# Fitting an antibody to a strand surface of a YmaF protein

The site on this YmaF family protein from Bacillota posed a problem of mixed chemistry. Its strands placed aromatic and aliphatic side chains beside charged ones, so an antibody Fv had to cover greasy patches while satisfying the charges between them. All structures and outcomes here were computed with a structural model, and remain plausible but untested predictions.

Target: MYTKVKSDPAHNHGSVTHTSCEQGHVHQCLDVTGPAVPTSGGSHSHHSEGWVLYEDGHSHYYKAISGPALPINNNYHVHNWDFYTTMDAGHRHRISGPDMPAYGV

Starting Fv: VH: EVQLVESGGGLVQPGGSLRLSCAASGFTFSGSFIHWVRQAPGKGLEWVASIYPGYGLTSYADSVKGRFTISADTSKNTAYLQMNSLRAEDTAVYYCAREDFDQRLGDGKNALDYWGQGTLVTVSS VL: DIQMTQSPSSLSASVGDRVTITCRASQSVYRNFLAWYQQKPGKAPKLLIYSASSLQSGVPSRFSGSRSGTDFTLTISSLQPEDFATYYCQQYLTFSVFTFGQGTKVELK

Backbone model:
């Protein structure tokens, strides 16, 4: 049995994660998404752009849109992300996985 | 191979409404940004609005907020610009254009790489 | 809110001339997210340069772009007859929100 996640344009999600390992390093990524944007079918998504933390003398930019809301309990949900950063210093990184849960309004 | 074809332009009176269409082909419509850019006669380019089809993410220039609505129908690969409360200063050629954006590749240009031919909107008594 | 000011507003040049057009941002811009477009009368704009200096596919190598601080420059190394047109810069402001410079008309002297 699935409980429908209540979306609210006033909420967003945090994230503390890291990139894929490329050329022997990762970058830490601290992010807060934009607000919820309705999608077809009654779900929502978020968008985000920003910089990963500097590592090995460089950084990368990212711009992405999440997957739909994925309920994890009655009042919490997450979104999956899967995207690449810009090509900088001869490489790029993948960022994937769920964001931090958000509570309904 | 990428094509964008605008339609729906014409003559309309001030305060009137008009809906423009942008039919897209040759790329993944639901995974790209579609933009409207206008150009008044003898003037420069002005960005109007953008949409990411499939999620309903929209943005508008201040000059059109509250009057224009951008939308998309992914089953028809078509974006729309609903223009209400039209004014004389809205007279322009309206272009639709694609922003090359694929987050799984990470190499977006943050630019408009393909443009339609434009459709003329004239707001006049 | 970033405004882009192009200079000059127009210029006259001869075939073979080196032409330089500048687009100045009113404040520091995010990375090199600036594009250049060419527009001929009665035609849609055509992308020439993206990310300040990257050449769009199919664009001749006589076109180049560069940046110094808040100044972005489009250079045509040897002007050709087909290059008489109006040129626009375009800045990325935030998630798919853009703004354009006012344009620079390049005319035959």
């Amino acid at each position: 049995m699935y409980t429908k996640v209540k979306s609210d344009p006033a909420h967003n999600h945090g994230s503390v994660t890291h990139t894929s390992c490329e050329q022997g390093h990762v970058h830490q990524c601290l992010d807060v998404t934009g607000p919820a944007v309705p999608t077809s079918g009654g779900s929502h998504s978020h968008h985000s752009e920003g910089w990963v933390l500097y590592e090995d003398g460089h950084s990368h930019y990212y711009k992405a849109i999440s997957g739909p809301a994925l309920p994890i309990n009655n009042n919490y949900h997450v979104h999956n992300w899967d995207f690449y950063t810009t090509m900088d210093a001869g490489h790029r990184h993948r960022i994937s996985g769920p964001d931090m849960p958000a509570y309904g309004v | 191979e990428v094509q964008l074809v605008e339609s729906g332009g014409g003559l309309v009176q001030p305060g009137g409404s008009l809906r423009l269409s942008c039919a897209a082909s040759g790329f993944t419509f639901s995974g790209s940004f579609i933009h409207w850019v206008r150009q008044a006669p003898g003037k420069g380019l002005e960005w109007v609005a953008s949409i990411y089809p499939g999620y309903g993410l929209t943005s508008y220039a201040d000059s059109v907020k509250g009057r224009f609505t951008i939308s998309a129908d992914t089953s028809k690969n078509t974006a729309y610009l609903q223009m209400n409360s039209l004014r004389a200063e809205d007279t322009a050629v309206y272009y639709c254009a694609r922003e090359d954006f694929d987050q799984r590749l990470g190499d977006g240009k943050n630019a408009l790489d393909y443009w339609g031919q434009g459709t003329l909107v004239t707001v006049s008594s | 809110d970033i405004q882009m000011t192009q200079s000059p507003s127009s210029l006259s040049a001869s075939v073979g001339d080196r032409v330089t057009i500048t687009c100045r941002a009113s404040q520091s811009v995010y990375r090199n997210f600036l594009a250049w477009y060419q527009q001929k009368p009665g035609k849609a704009p055509k992308l020439l340069i993206y990310s300040a200096s990257s050449l769009q596919s199919g664009v001749p190598s006589r076109f180049s772009g560069s940046r110094s601080g808040t100044d972005f420059t489009l250079t045509i190394s040897s002007l050709q007859p087909e290059d008489f047109a109006t040129y626009y810069c375009q800045q990325y402001l935030t998630f798919s929100v853009f703004t354009f410079g006012q344009g620079t008309k390049v005319e035959l002297k």

Numbering ran sequentially along each chain. Each design was made from and compared with the reference, the best design up to that point.

## Asparagine in place of heavy-chain Tyr55, histidine in place of light-chain Arg31, arginine in place of light-chain Thr94

Tyr55 lay against target Thr39, Ser45 and Ile65. Arg31 engaged target Trp51, Tyr61, Thr86 and Asp88, while Thr94 grazed target Glu49.

This design was a better predicted binder and became the reference. Asn55 made backbone hydrogen bonds with target Ser40, and His31 kept only Tyr61. Arg94 hydrogen-bonded to the Glu49 backbone, and its charge may have suited that acidic neighbor.

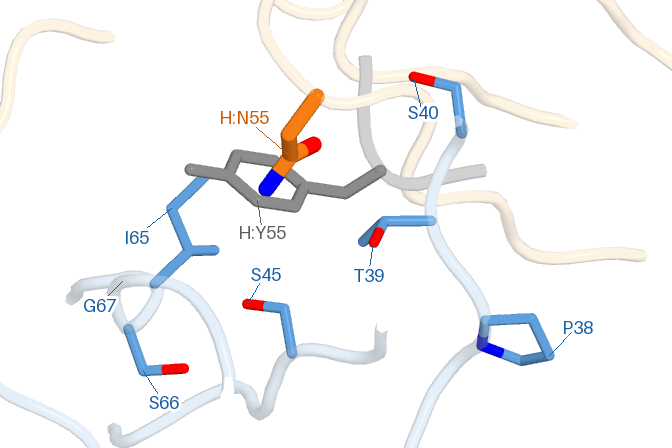
Asparagine (orange) in place of heavy-chain Tyr55 (gray), near target Thr39, Ser40, Ser45 and Ile65 (blue). Only one of the repeated predictions is pictured each time, with dashes for its possible hydrogen bonds; only those that persist from model to model count as bonds in the text.

## Tyrosine in place of heavy-chain Leu57, threonine in place of heavy-chain Phe101, glutamate in place of light-chain Phe95

Leu57 touched target Val37, His47 and Ile65, and Phe101 touched target Lys63. Phe95 covered target Gly34 and His47 through Glu49.

Computed binding fell sharply, and no reliable pose emerged. Losing two rings while placing an acid beside Glu49 was a plausible cause.

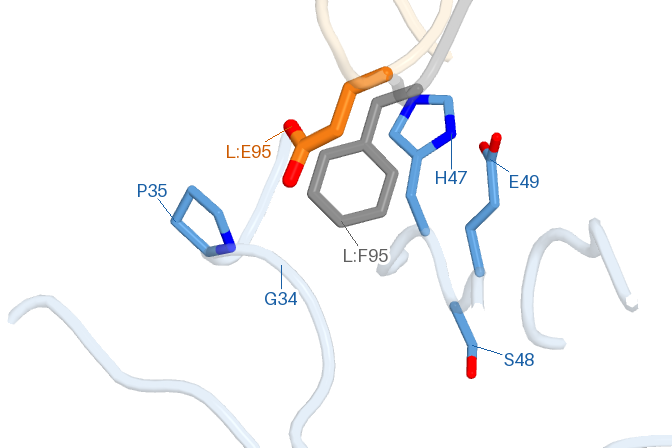
Glutamate in place of light-chain Phe95, overlaid on the earlier pose near target Gly34, His47 and Glu49.

## Leucine in place of heavy-chain Arg104, isoleucine in place of light-chain Phe33, phenylalanine in place of light-chain Arg94

Arg104 skimmed target Tyr84, Phe33 rested on target Tyr61, and Arg94 bonded to target Glu49.

The predicted effect was strongly negative. Leu104 reached target Asp82, but Ile33 and Phe94 made only glancing contact. Phenylalanine could not supply arginine's hydrogen bond, which probably contributed.

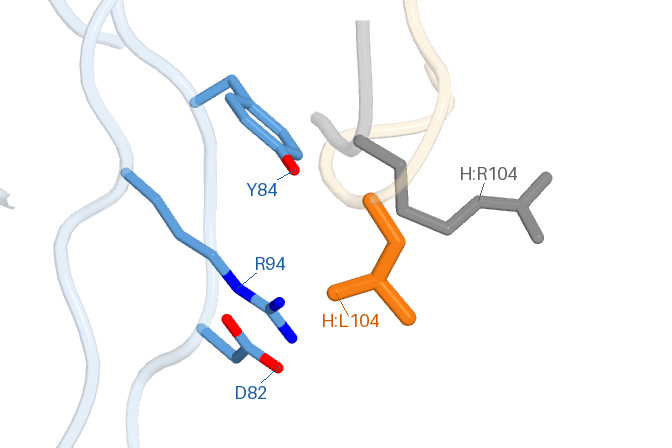
Leucine in place of heavy-chain Arg104, near target Asp82 and Tyr84.

## Phenylalanines in place of heavy-chain Gly108 and Asn110

Gly108 had no steady contact, and Asn110 hydrogen-bonded to target Lys63.

Predicted binding improved, making this the reference. Both rings lay against Lys63, and Phe110 also reached target Tyr61 and Thr86. Lysine's long hydrocarbon stem can pack against rings, and the added burial apparently outweighed several lost polar contacts.

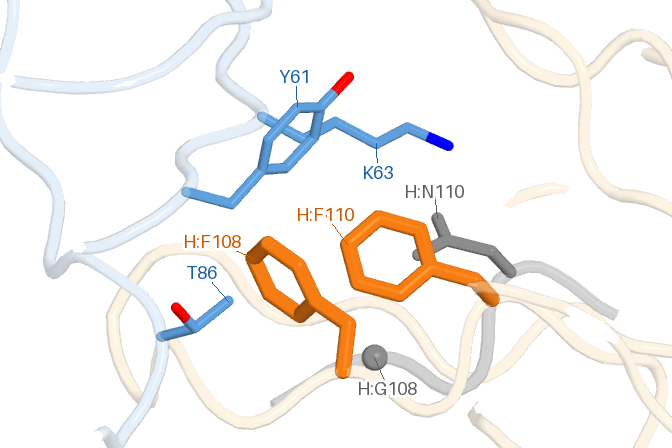
Phenylalanines in place of heavy-chain Gly108 and Asn110, near target Tyr61, Lys63 and Thr86.

## Leucine in place of heavy-chain Phe33, lysine in place of heavy-chain Tyr52, glutamate in place of heavy-chain Leu57

Phe33 touched target Lys63, Tyr52 target Ile65, and Leu57 target Val37 and His47.

The result was a poorer predicted binder. Leu33 lost contact, Lys52 stayed on Ile65, and Glu57 added hydrogen bonds to target Ser45 and His47. Those bonds perhaps failed to repay the cost of burying charges against nonpolar side chains.

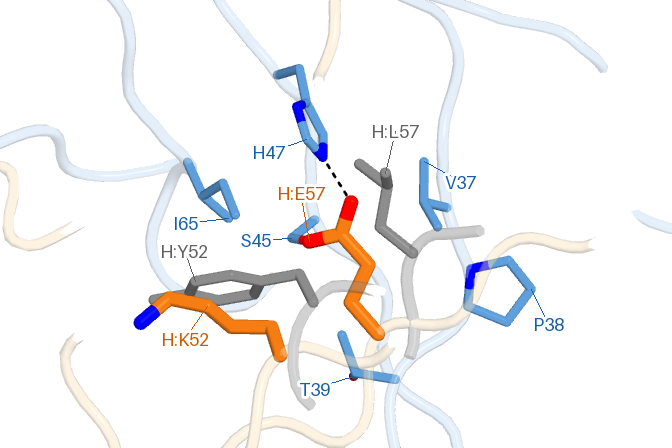
Glutamate and lysine in place of heavy-chain Leu57 and Tyr52, near target Val37, His47 and Ile65.

## Tyrosine in place of heavy-chain Asn55, aspartate in place of heavy-chain Gln103, serine in place of light-chain Tyr92

Asn55 contacted target Thr39 and Ser45. Gln103 hydrogen-bonded to the target backbone at Ile65, Asp82 and Tyr84, and Tyr92 bonded to target Glu49 and Lys63.

Predicted binding was greatly reduced. Tyr55 regained Ile65, but Asp103 lost the Asp82 bond and Ser92 made no steady contact. Both shorter side chains probably lacked the necessary reach, and aspartate also lacked glutamine's amide donor.

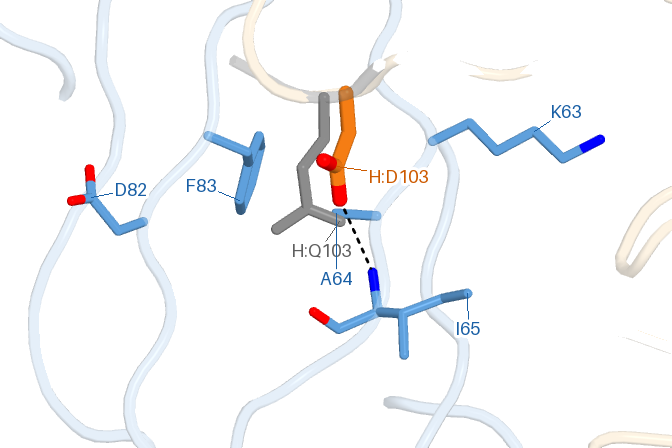
Aspartate in place of heavy-chain Gln103, near target Ala64, Ile65, Asp82 and Phe83.

## Glutamine in place of heavy-chain Leu105, tyrosine in place of light-chain Phe33

Leu105 bonded through its backbone to target Arg92, and Phe33 touched target Tyr61.

Predicted binding was essentially unchanged, and the reference stayed. Both contacts survived, presumably because one needed only backbone and the other still had a ring.

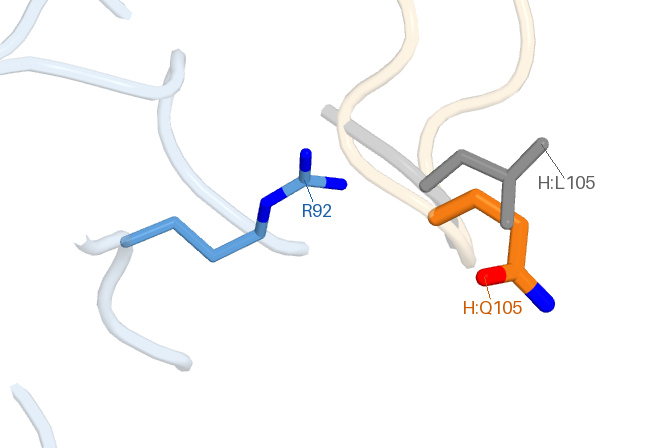
Glutamine in place of heavy-chain Leu105, near target Arg92.

## Lysine in place of heavy-chain Phe101, valine in place of heavy-chain Arg104

Phe101 sat on target Lys63 and Ile65, while Arg104 brushed target Tyr84.

Computed binding went down steeply. Lys101 scarcely reached Lys63, Val104 had no steady partner, and heavy-chain Gln103 lost its hydrogen bonds to the target backbone. Putting lysine beside lysine may have unsettled the loop.

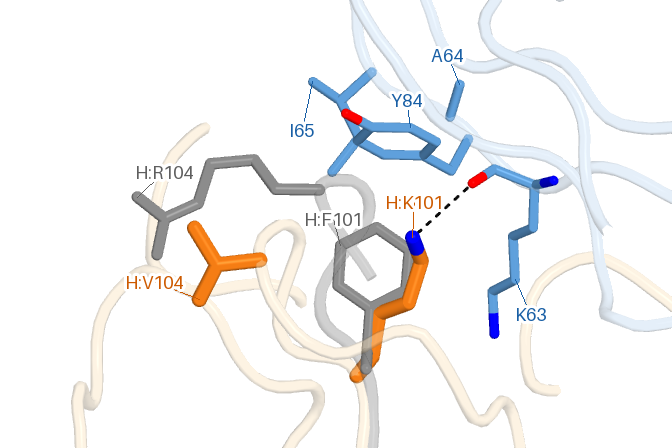
Lysine and valine in place of heavy-chain Phe101 and Arg104, near target Lys63, Ile65 and Tyr84.

## Isoleucine in place of heavy-chain Leu57, methionine in place of heavy-chain Phe108, leucine in place of heavy-chain Phe110

Leu57 touched target Val37 and His47. The rings together covered target Tyr61, Lys63 and Thr86.

This was a far poorer predicted binder. The pose shifted, taking Met108 to target Val37 and Ile65 and leaving Ile57 and Leu110 with marginal contacts. Hydrophobicity alone seemed insufficient without the right shapes.

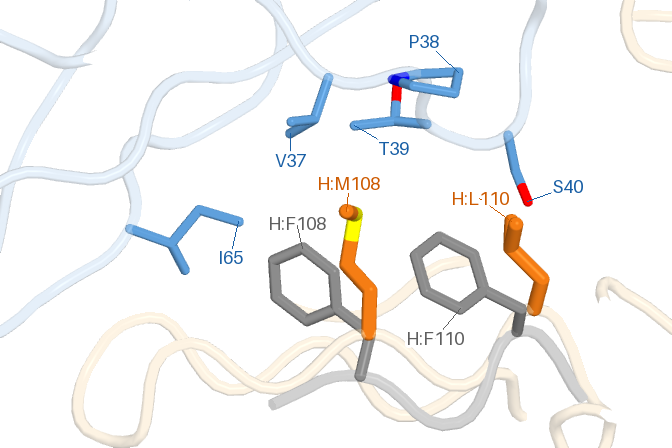
Methionine and leucine in place of heavy-chain Phe108 and Phe110, with the old binder overlaid on the new pose near target Val37, Thr39 and Ile65.

## Asparagine in place of heavy-chain Gly56, tryptophan in place of heavy-chain Arg104, isoleucine in place of light-chain Phe33

Gly56 and Arg104 lightly touched target Val37 and Tyr84, respectively. Phe33 rested on target Tyr61.

The predicted effect was negative. Asn56 and Ile33 kept the old contacts, Trp104 covered target Asp82 and Tyr84, and heavy-chain Phe110 left target Lys63. These changes did not clearly explain the decline.

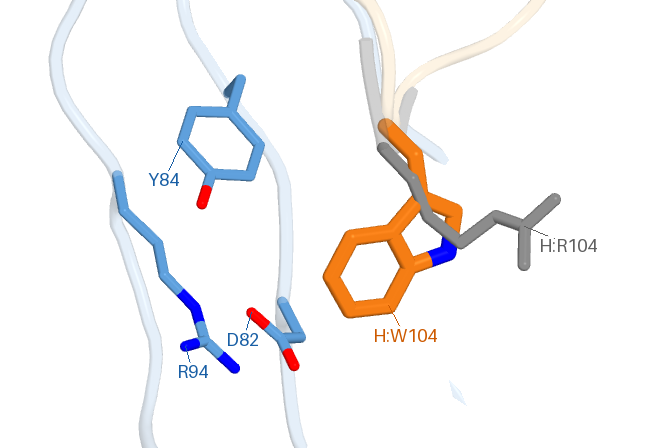
Tryptophan in place of heavy-chain Arg104, near target Asp82 and Tyr84.

## Leucine in place of heavy-chain Gly56, prolines in place of heavy-chain Glu99 and light-chain Tyr30

Gly56 grazed target Val37, Glu99 formed a salt bridge with target Lys63, and the Tyr30 backbone bonded to target Trp51.

Predicted binding dropped heavily, with no dependable pose. Removing the salt bridge could have been responsible, as could proline's constraints on the loops.

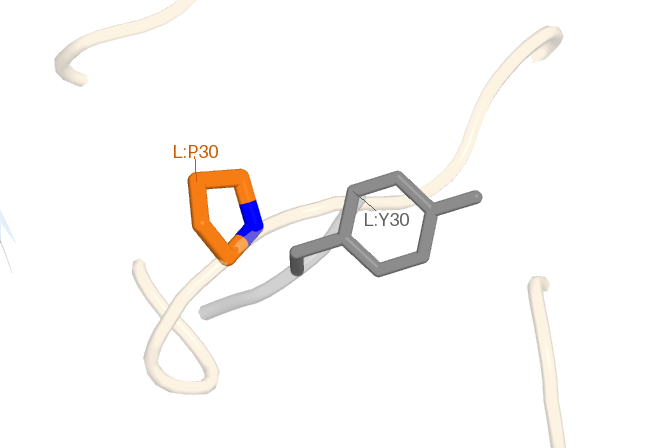
Proline in place of light-chain Tyr30, overlaid on the earlier pose with no target residue close enough to draw.

## Tyrosine in place of heavy-chain Asn55, glycine in place of heavy-chain Phe108

Asn55 touched target Thr39 and bonded to target Ser45, while Phe108 leaned on target Lys63.

Computed binding went down. Tyr55 exchanged the Ser45 bond for packing on target Ile65, and Gly108 offered no steady contact. Either loss might have mattered.

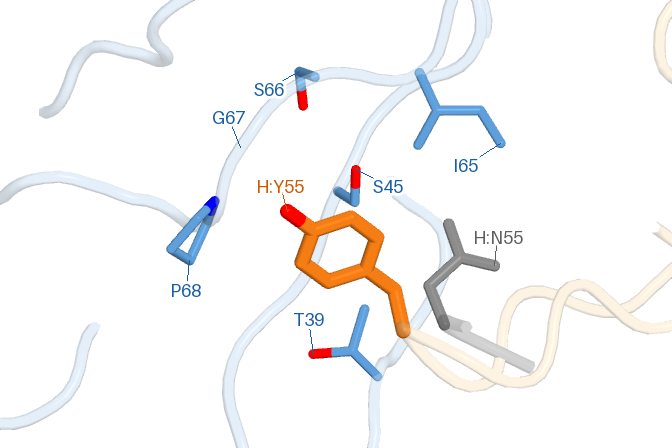
Tyrosine in place of heavy-chain Asn55, near target Thr39, Ser45 and Ile65.

## Tryptophan in place of heavy-chain Phe108, proline in place of light-chain Phe33, glycine in place of light-chain Ser96

Phe108 packed against target Lys63, Ser96 hydrogen-bonded to it, and Phe33 touched target Tyr61.

The design was a much poorer predicted binder and lacked a trustworthy pose. Crowding by tryptophan, distortion by proline and loss of the serine hydroxyl were all possible causes.

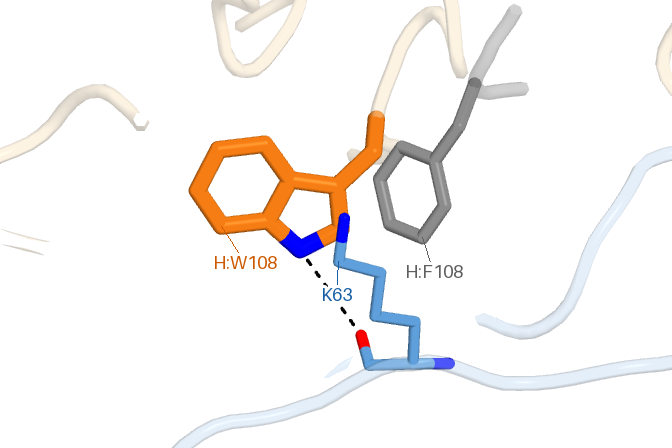
Tryptophan in place of heavy-chain Phe108, near target Lys63.

## Asparagine in place of heavy-chain Phe110, serine in place of light-chain Tyr30

Phe110 covered target Tyr61, Lys63 and Thr86. Tyr30 bonded to target Trp51 through its backbone.

The predicted effect was about neutral, so the reference remained. Ser30 kept the backbone bond, Asn110 bonded to Lys63, and heavy-chain Phe108 spread onto target Tyr61, Tyr62 and Thr86. One ring apparently could do the work of two.

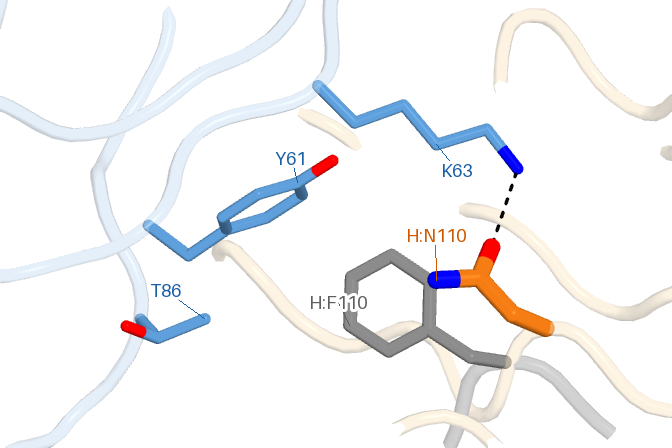
Asparagine in place of heavy-chain Phe110, near target Tyr61, Lys63 and Thr86.

## Phenylalanine in place of heavy-chain Leu57, tyrosine in place of heavy-chain Glu99, alanine in place of light-chain Ser96

Leu57 touched target Val37 and His47. Glu99 and Ser96 were polar partners of target Lys63.

Predicted binding was severely reduced. Phe57 preserved leucine's contacts, but Tyr99 and Ala96 hardly met Lys63. Depriving its charged tip of two partners was the likeliest cause.

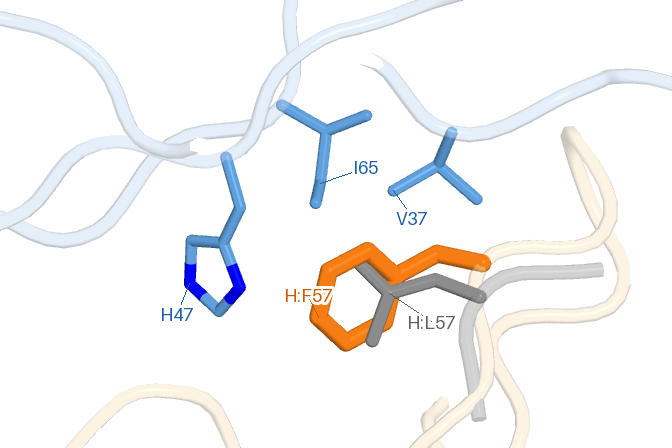
Phenylalanine in place of heavy-chain Leu57, near target Val37, His47 and Ile65.

## Phenylalanine in place of heavy-chain Leu57, tyrosine in place of heavy-chain Arg104, isoleucine in place of light-chain Phe33

Leu57 lay on target Val37 and His47, Arg104 skimmed target Tyr84, and Phe33 touched target Tyr61.

Computed binding went up, and this became the reference. Phe57 kept both contacts, Tyr104 packed against target Asp82, and Ile33 reached target Trp51 as well as Tyr61. Heavy-chain Tyr52 and Asn55 also engaged His47, suggesting a closer fit there, though no mutation was isolated.

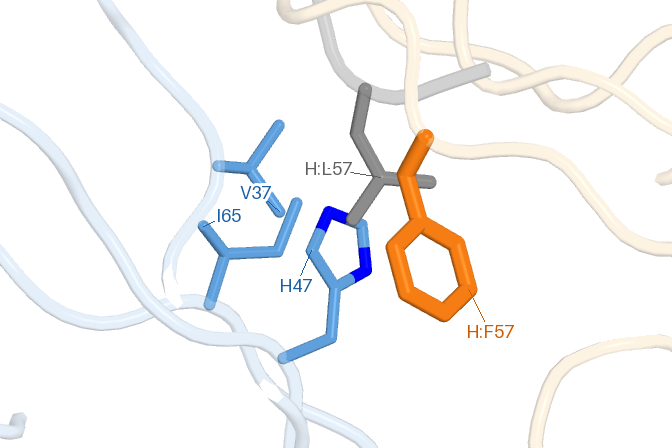
Phenylalanine in place of heavy-chain Leu57, beside target Val37, His47 and Ile65.

## Leucine in place of heavy-chain Phe57, arginine in place of heavy-chain Tyr104, glycine in place of heavy-chain Phe108

Phe57 covered target Val37 and His47, Tyr104 target Asp82, and Phe108 target Lys63 and Thr86.

The predicted effect was large and negative. Leu57 retained its contacts, but heavy-chain Tyr52 and Asn55 left His47. Arg104 only grazed target Tyr84 and Gly108 lost contact, so packing probably loosened across the site.

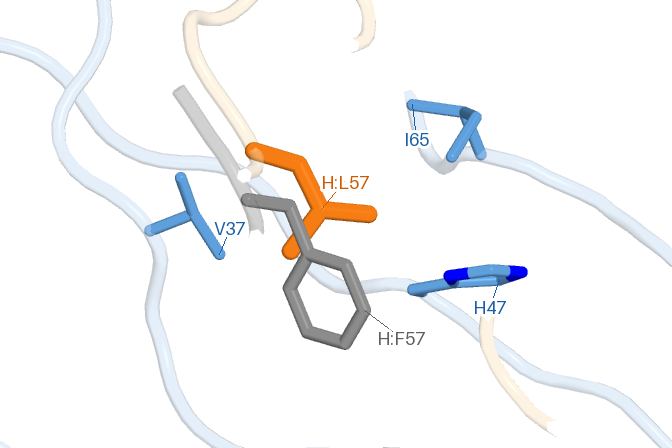
Leucine in place of heavy-chain Phe57, near target Val37, His47 and Ile65.

## What the predictions favored

The best design was the last reference, a far better predicted binder than the start. It carried heavy-chain Asn55, Phe57, Tyr104, Phe108 and Phe110, with light-chain His31, Ile33 and Arg94.

Final Fv: VH: EVQLVESGGGLVQPGGSLRLSCAASGFTFSGSFIHWVRQAPGKGLEWVASIYPGNGFTSYADSVKGRFTISADTSKNTAYLQMNSLRAEDTAVYYCAREDFDQYLGDFKFALDYWGQGTLVTVSS VL: DIQMTQSPSSLSASVGDRVTITCRASQSVYHNILAWYQQKPGKAPKLLIYSASSLQSGVPSRFSGSRSGTDFTLTISSLQPEDFATYYCQQYLRFSVFTFGQGTKVELK

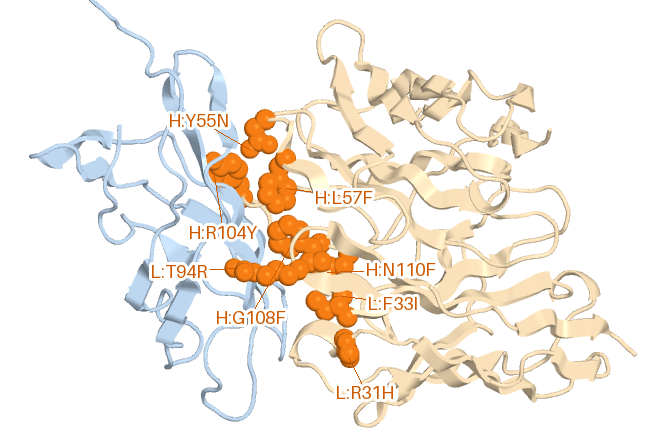
The final complex, with the target pale blue, the binder pale orange and side chains differing from the start as orange spheres.

The predictions favored surrounding target Lys63 with polar partners (heavy-chain Glu99, light-chain Tyr92 and Ser96) and rings (heavy-chain Phe33, Phe101 and Phe108). Around target Val37, His47 and Ile65, they favored heavy-chain aromatics at 52 and 57 with a small amide at 55. Target Glu49 suited light-chain Arg94 and Phe95, while the target backbone at Ile65 and Asp82 suited the long amide of heavy-chain Gln103, with heavy-chain Tyr104 packed alongside.

Heavy-chain 105 and 110 and light-chain 30 and 33 tolerated some variation. Because mutations came in groups, the warnings applied to combinations. The predictions disfavored those that removed the polar partners of Lys63, stripped away the ring at heavy-chain 108, put prolines into the loops, or set charges against nonpolar patches or like charges.